Side-chain choices in a minibinder against a cytochrome c oxidase subunit

The target is a metazoan cytochrome c oxidase subunit: MVDKKPSKGPWPTPPFDPRFPNQNQTRNCYQNFLDYHRCMKKMNHRGKSAQPCEYFFHVYHSLCPISWVERWTEQIQSGTFPGKI

The starting design is a 93-residue minibinder: SSEIDRLVRKIKRHLQRFRRTGLVSEELLRAMRRVLRMLRRAGYEFLALAAQLRIRQAEQYKRQGGNVPEQEREDSVEMVEDLLQRAAVALNQ

Structure prediction before any mutation:
Amino acid sequence: MVDKKPSKGPWPTPPFDPRFPNQNQTRNCYQNFLDYHRCMKKMNHRGKSAQPCEYFFHVYHSLCPISWVERWTEQIQSGTFPGKI
Amino acid sequence: SSEIDRLVRKIKRHLQRFRRTGLVSEELLRAMRRVLRMLRRAGYEFLALAAQLRIRQAEQYKRQGGNVPEQEREDSVEMVEDLLQRAAVALNQ
């Protein structure tokens, strides 16, 4: 996914993530993808809006290659995703 | 912009060397930092975030002196190539 226009939105640079102190971007990308889907599952289960999950969405879409996101999303939909959601 | 297209080609050449050897050149870092500045000047904050993080990871790999596992090299190349494709689309508009 690419930015379609210049953005001055309310989305700040992500804060330091202590789970990835050495800036391992592959793990950082993957964890934010997991955090998004876990958040969405939780909010859907509670009948709440997805607004609290937006941060994770923006981070993983920025960090992860589009092809990785597409592959992982297909795996979730087909029940073959290896991560715990 | 012809500048972004030239930078993309330059970065891709250095990425192939990184893929083969694990070595990150200063030339690669300088080119990536130029892309970051272009993205920030144009207001592409999310792409600039991605570029900044790719640069930080490349700086870490440079400190490792080629001691980068092959899978990490492949993942990093894929991440940077994705960034370059998005940056070229954005900056050539």
């Amino acid at each position: 996914m690419v930015d379609k226009k210049p953005s001055k939105g309310p989305w700040p640079t992500p804060p330091f993530d202590p789970r990835f102190p050495n800036q391992n971007q592959t793990r950082n990308c993957y964890q934010n993808f997991l955090d998004y889907h876990r958040c969405m599952k939780k909010m859907n289960h509670r009948g709440k809006s997805a607004q609290p999950c937006e941060y994770f969405f923006h981070v993983y879409h920025s960090l992860c290659p589009i092809s990785w996101v597409e592959r992982w999303t297909e795996q979730i939909q087909s029940g073959t995703f290896p991560g715990k959601i | 912009s012809s500048e972004i297209d030239r930078l993309v080609r330059k970065i891709k050449r250095h990425l192939q060397r990184f893929r083969r050897t694990g070595l990150v050149s200063e030339e690669l870092l300088r080119a990536m930092r130029r892309v970051l500045r272009m993205l920030r000047r144009a207001g592409y904050e999310f792409l600039a975030l991605a570029a900044q993080l790719r640069i930080r990871q490349a700086e870490q790999y440079k400190r490792q002196g080629g001691n980068v596992p092959e899978q990490e090299r492949e993942d990093s190349v894929e991440m940077v190539e994705d960034l370059l494709q998005r940056a070229a689309v954005a900056l050539n508009q």

The site combines helical target residues, including Q25, H61, S62, L63, I66 and W68, with loop residues such as W11, P14, N22, C64 and P65. The binder faces it mainly with its third and fourth helices. All structures and binding effects here are computed rather than measured.

Each variant is made from the best design so far, the incumbent, and compared with it. Substitutions are always in the binder, and target residues are identified as such.

D75, in helix 4, rests against target W68. Is D75->L likely to make the binder stickier toward the target?

Prediction: Yes, likely much stickier. Leucine keeps the contact and probably suits the broad tryptophan ring better than a charged carboxylate does. Elsewhere, binder F46 gains contacts with target Y55 and V59, and binder A50 with target L63. This variant becomes the incumbent.

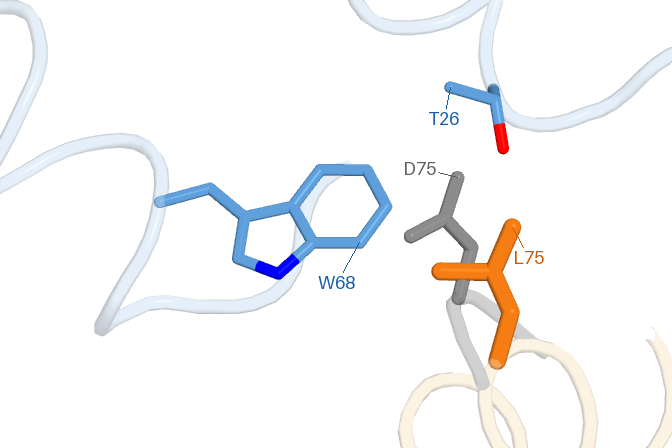
D75->L beside target T26 and W68, with the old side chain gray, the new one orange and target residues blue. Here and below, any dashes link polar atoms that lie close in one sampled model; the text follows the consensus of the predictions, so the two can differ.

R86, in helix 4, hydrogen-bonds to the backbone of target H61 and C64. Is the R86->K variant expected to bind more tightly than the incumbent?

Prediction: Yes, more tightly. Lysine preserves those bonds and also lies against target I66. Its compact charged tip may fit the backbone carbonyls better, while the added contact is a doubtful explanation, since arginine also makes it in the starting design. K86 carries forward.

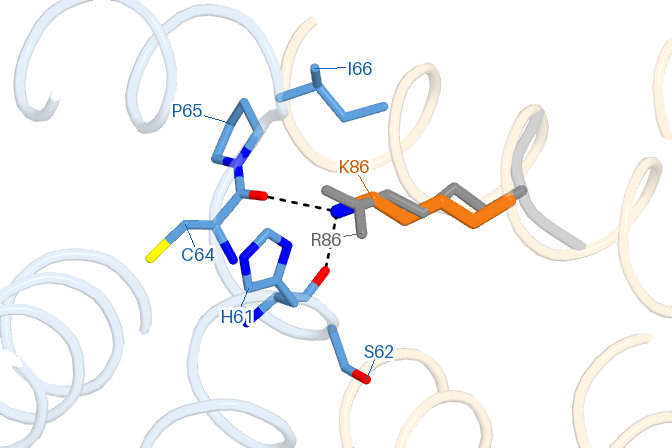
R86->K with target H61, C64 and I66.

E45, at the start of helix 3, touches target T13. Is the interaction likely to be reinforced by E45->P?

Prediction: Yes, likely reinforced. Proline only grazes target W11, so contacts do not explain the gain. Its rigid ring may steady the first turn of the helix, or removing a negative charge may help. P45 joins the incumbent.

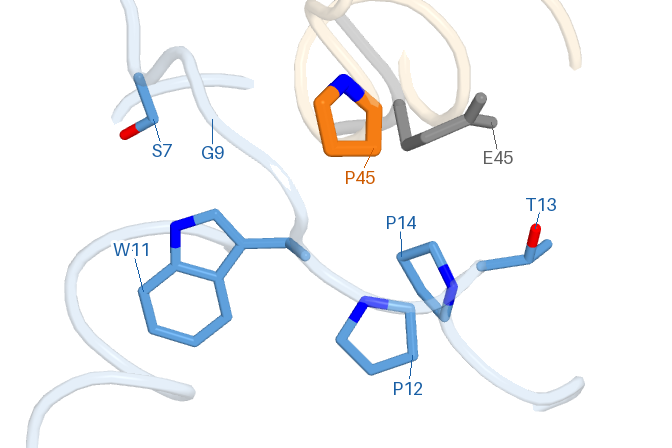
E45->P near target W11, T13 and P14.

R54, in helix 3, hydrogen-bonds to target Q25 and the backbone of target L63. Is R54->L likely to make the binder stickier?

Prediction: No, likely far less sticky. The binder can no longer be placed reliably on the target. A leucine side chain cannot donate hydrogen bonds, which suggests that arginine's polar links help anchor the complex. R54 stays.

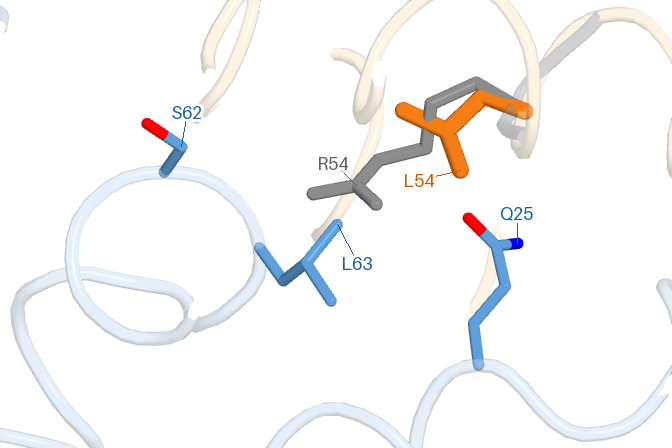
R54->L overlaid on the incumbent's pose, with target Q25, S62 and L63.

D82, in helix 4, sits against target P65 and hydrogen-bonds to the backbone of target I66. Is the D82->P variant predicted to bind more tightly?

Prediction: No, much less tightly. The new proline still meets target P65, but the hydrogen bond is gone, and an added contact between binder M79 and target W68 does not compensate. Proline within a helix probably also distorts it. D82 is retained.

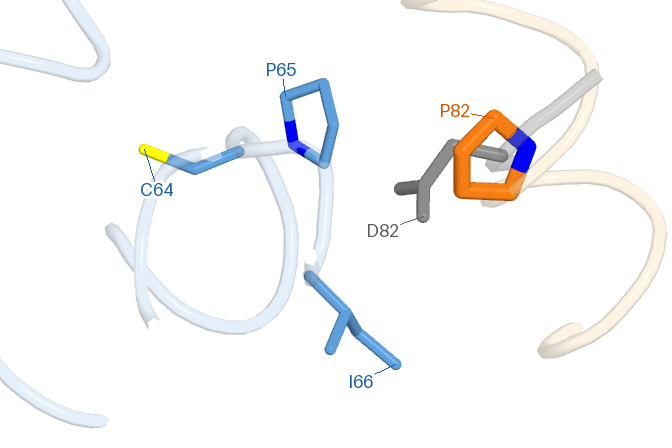
D82->P beside target C64, P65 and I66.

R56, in helix 3, leans on target N22. Is the interaction likely to be reinforced by R56->Q?

Prediction: No, likely left about as is. Glutamine finds no lasting partner, while binder M79 picks up target W68. The arginine's contact seems to contribute little, and the incumbent stands.

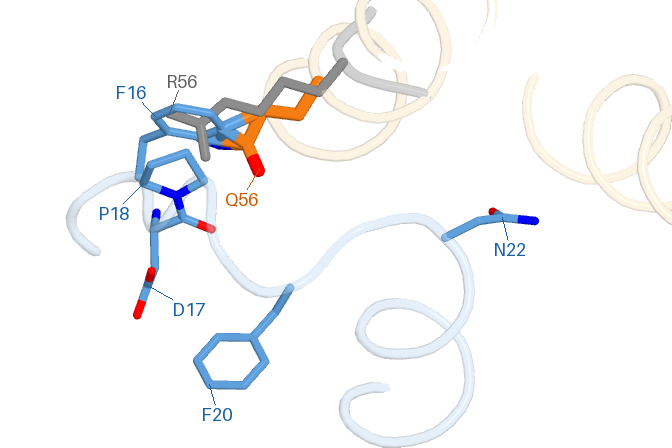
R56->Q with target F16, F20 and N22.

A50, in helix 3, nestles against target S62 and L63. Is A50->L likely to make the binder stickier?

Prediction: No, likely much less sticky. No dependable bound arrangement emerges. Alanine's methyl group probably fills the available space, so a larger side chain would push the surfaces apart. A50 remains.

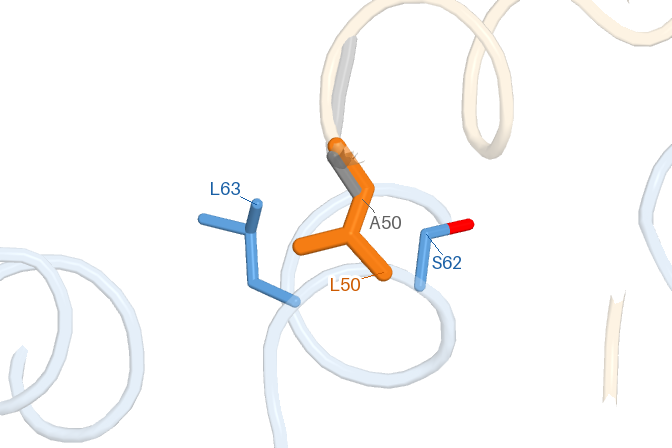
A50->L superimposed on the incumbent's pose, with target S62 and L63.

Back in the spot where binder R56 touches target N22, lysine offers the same charge on a shorter side chain. Is the R56->K variant expected to bind more tightly?

Prediction: No, about as tightly. Lysine keeps the contact with target N22 and appears to be an even trade. The incumbent is unchanged.

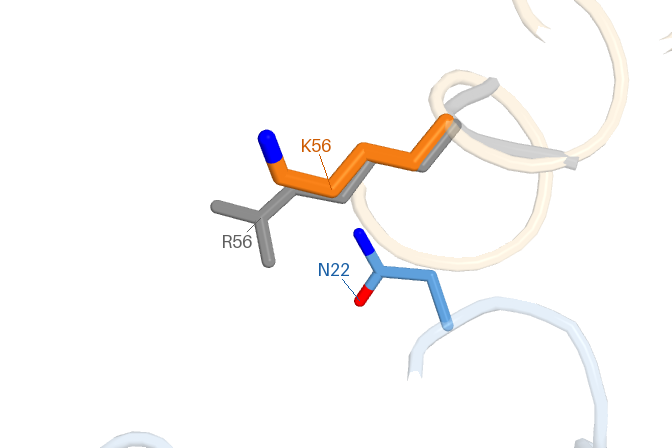
R56->K next to target N22.

E78, in helix 4, both lies against target W68 and hydrogen-bonds to it. Is the interaction likely to be reinforced by E78->K?

Prediction: No, likely severely undermined. The binder's placement becomes uncertain. Glutamate can accept a hydrogen bond from tryptophan, whereas lysine cannot and also reverses the charge; either difference could be responsible. E78 is kept.

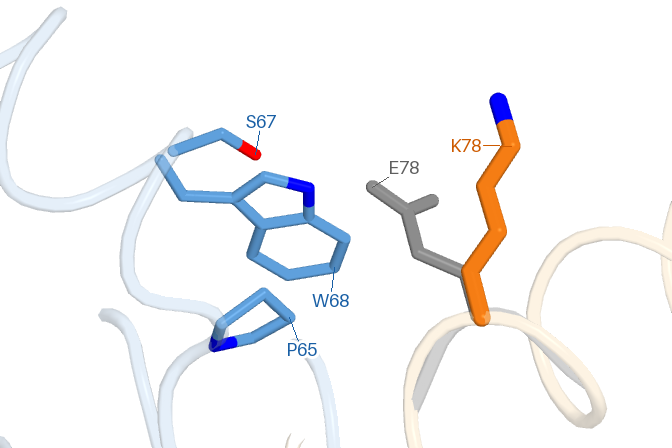
E78->K overlaid on the incumbent's pose, with target P65, S67 and W68.

Y44, in the loop before helix 3, has no persistent target contact in the incumbent. Is Y44->Q likely to make the binder stickier?

Prediction: No, likely about unchanged. Glutamine is no more engaged, consistent with a peripheral position. Binder P45 now touches target P12 and binder R56 reaches target F16, without evident benefit. Y44 stays.

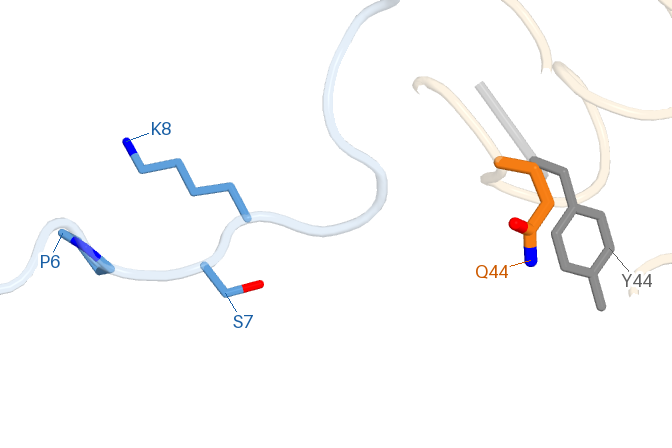
Y44->Q near target P6, S7 and K8.

M79, in helix 4, presses against target Q25 and P65. Is the M79->N variant predicted to bind more tightly?

Prediction: No, far less tightly. Asparagine merely brushes target P65 and W68. Binder A50 also loses target L63, and binder L53 loses target Q25. A short polar side chain probably leaves a gap where flexible, nonpolar methionine fits, loosening the neighboring packing. M79 is retained.

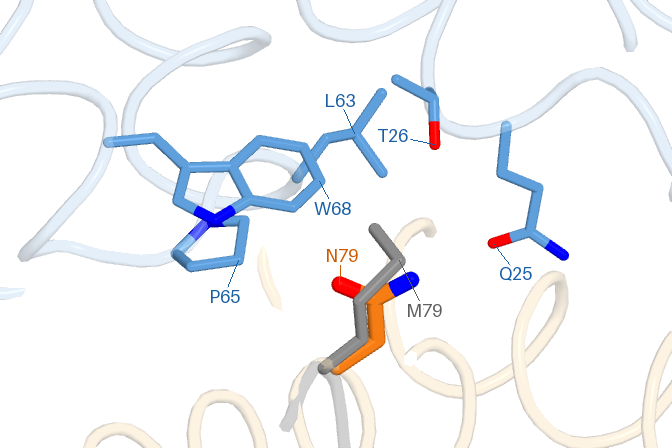
M79->N among target Q25, L63, P65 and W68.

Binder R54 reaches from helix 3 to hydrogen-bond with target Q25 and the target L63 backbone. Is the interaction likely to be reinforced by R54->V?

Prediction: No, likely greatly undermined. The modelled complex has no trustworthy arrangement. Valine, like leucine, lacks arginine's reach, charge and donor groups, so both results point to a need for that polar chemistry. The incumbent holds.

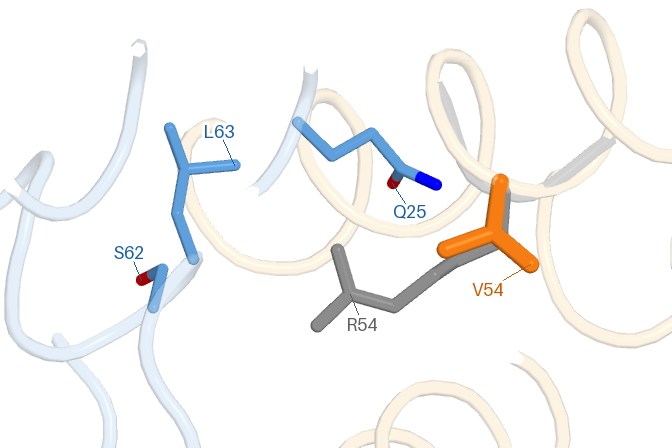
R54->V placed on the incumbent's pose, with target Q25, S62 and L63.

G43, in the loop before helix 3, makes no sustained contact with the target. Is G43->L likely to make the binder stickier?

Prediction: No, likely far less sticky. The binder finds no convincing position, which direct contacts cannot explain. Glycine allows backbone angles that are costly for leucine, and the loop may need them to orient helix 3. G43 remains.

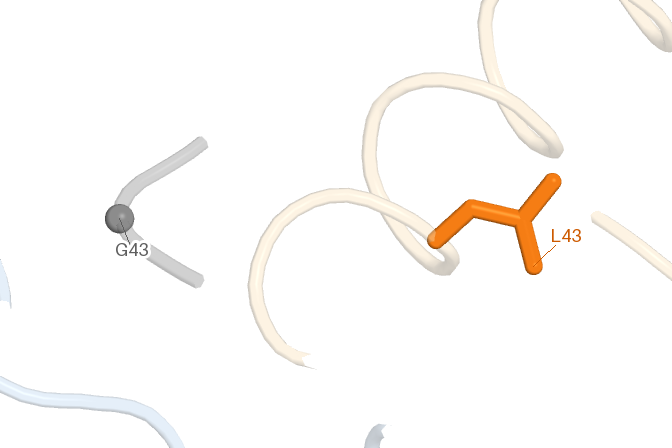
G43->L overlaid on the incumbent's pose, with no target residue near enough to draw.

K86, in helix 4, hydrogen-bonds to the backbone of target H61 and C64 and touches target I66. Is the K86->N variant expected to bind more tightly?

Prediction: No, much less tightly. The bound geometry is no longer well defined. Asparagine can donate hydrogen bonds, but it is neutral and probably too short to span a gap that both lysine and arginine bridge. K86 stays.

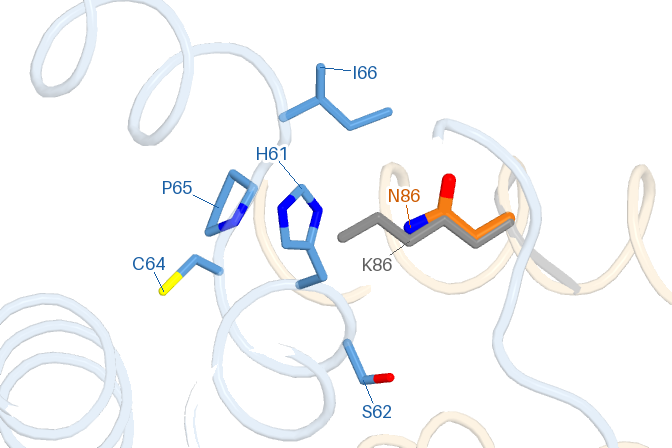
K86->N superimposed on the incumbent's pose, with target H61, C64 and I66.

P45, at the start of helix 3, makes only glancing contact with target W11. Is the interaction likely to be reinforced by P45->D?

Prediction: No, likely undermined. Aspartate contacts target T13 and P14, yet like glutamate it trails proline. Backbone shape or the absence of negative charge may matter more here than added contact. P45 is kept.

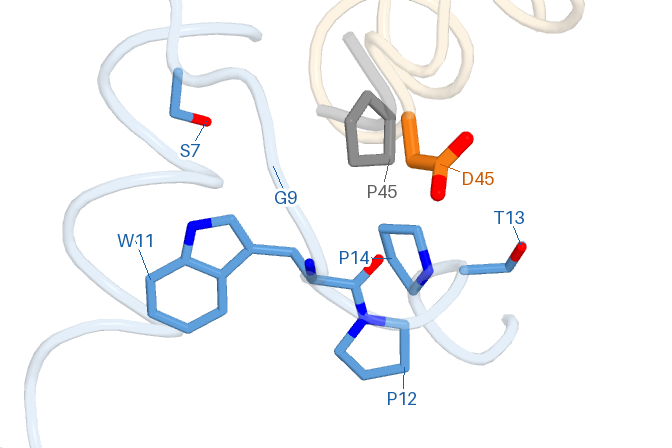
P45->D near target W11, T13 and P14.

Binder R56 rests against target N22, and isoleucine would put a branched, nonpolar side chain at this helix 3 position. Is R56->I likely to make the binder stickier?

Prediction: No, likely much the same. Isoleucine makes no stable target contact; binder M79 gains packing against target W68 while binder E78 loses it. With charged, polar and nonpolar residues faring alike, position 56 looks permissive. R56 stays.

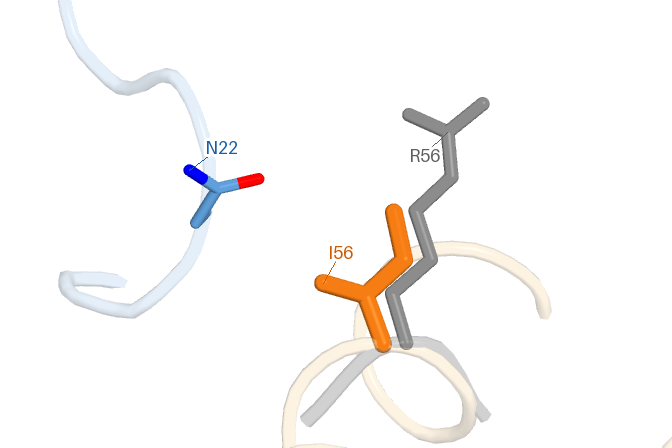
R56->I beside target N22.

The best design overall is D75->L/R86->K/E45->P, which has a confidently modelled interface and is predicted to bind far better than the start: SSEIDRLVRKIKRHLQRFRRTGLVSEELLRAMRRVLRMLRRAGYPFLALAAQLRIRQAEQYKRQGGNVPEQERELSVEMVEDLLQKAAVALNQ

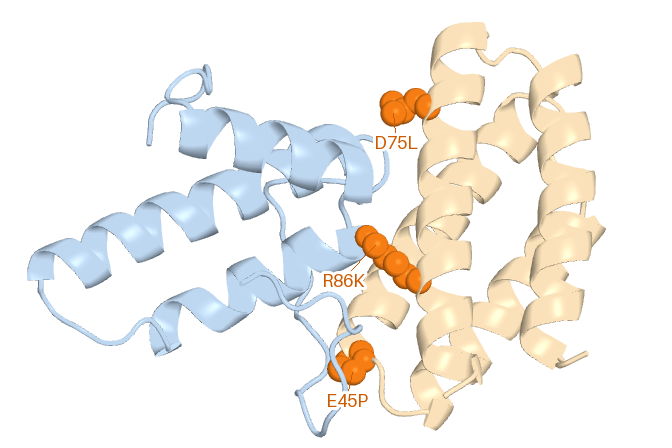
The final complex, with the target pale blue, the binder pale orange and the side chains of D75->L/R86->K/E45->P as orange spheres.

Against this target, the predictions favor close nonpolar packing alongside specific hydrogen bonds. For packing, that means leucine at binder position 75 against target W68, methionine at 79 against target Q25 and P65, and a small alanine at 50 against target S62 and L63. Binder F46, L47, L49 and L53 extend this surface, though no variant tests them.

The favored polar residues largely engage the target's backbone: arginine at binder position 54 for target L63, as well as target Q25; aspartate at 82 for target I66; and lysine, ahead of arginine, at 86 for target H61 and C64. Glutamate at 78 supplies an acceptor for target W68. Glycine at 43 and proline at 45 are preferred, possibly for their effect on the binder's shape, while 44 and 56 tolerate the substitutions tried.

The predictions argue against bulk at 43 or 50, acidic residues at 45 or 75, nonpolar replacements at 54, charge reversal at 78, short polar side chains at 79 or 86, and proline within the helix at 82.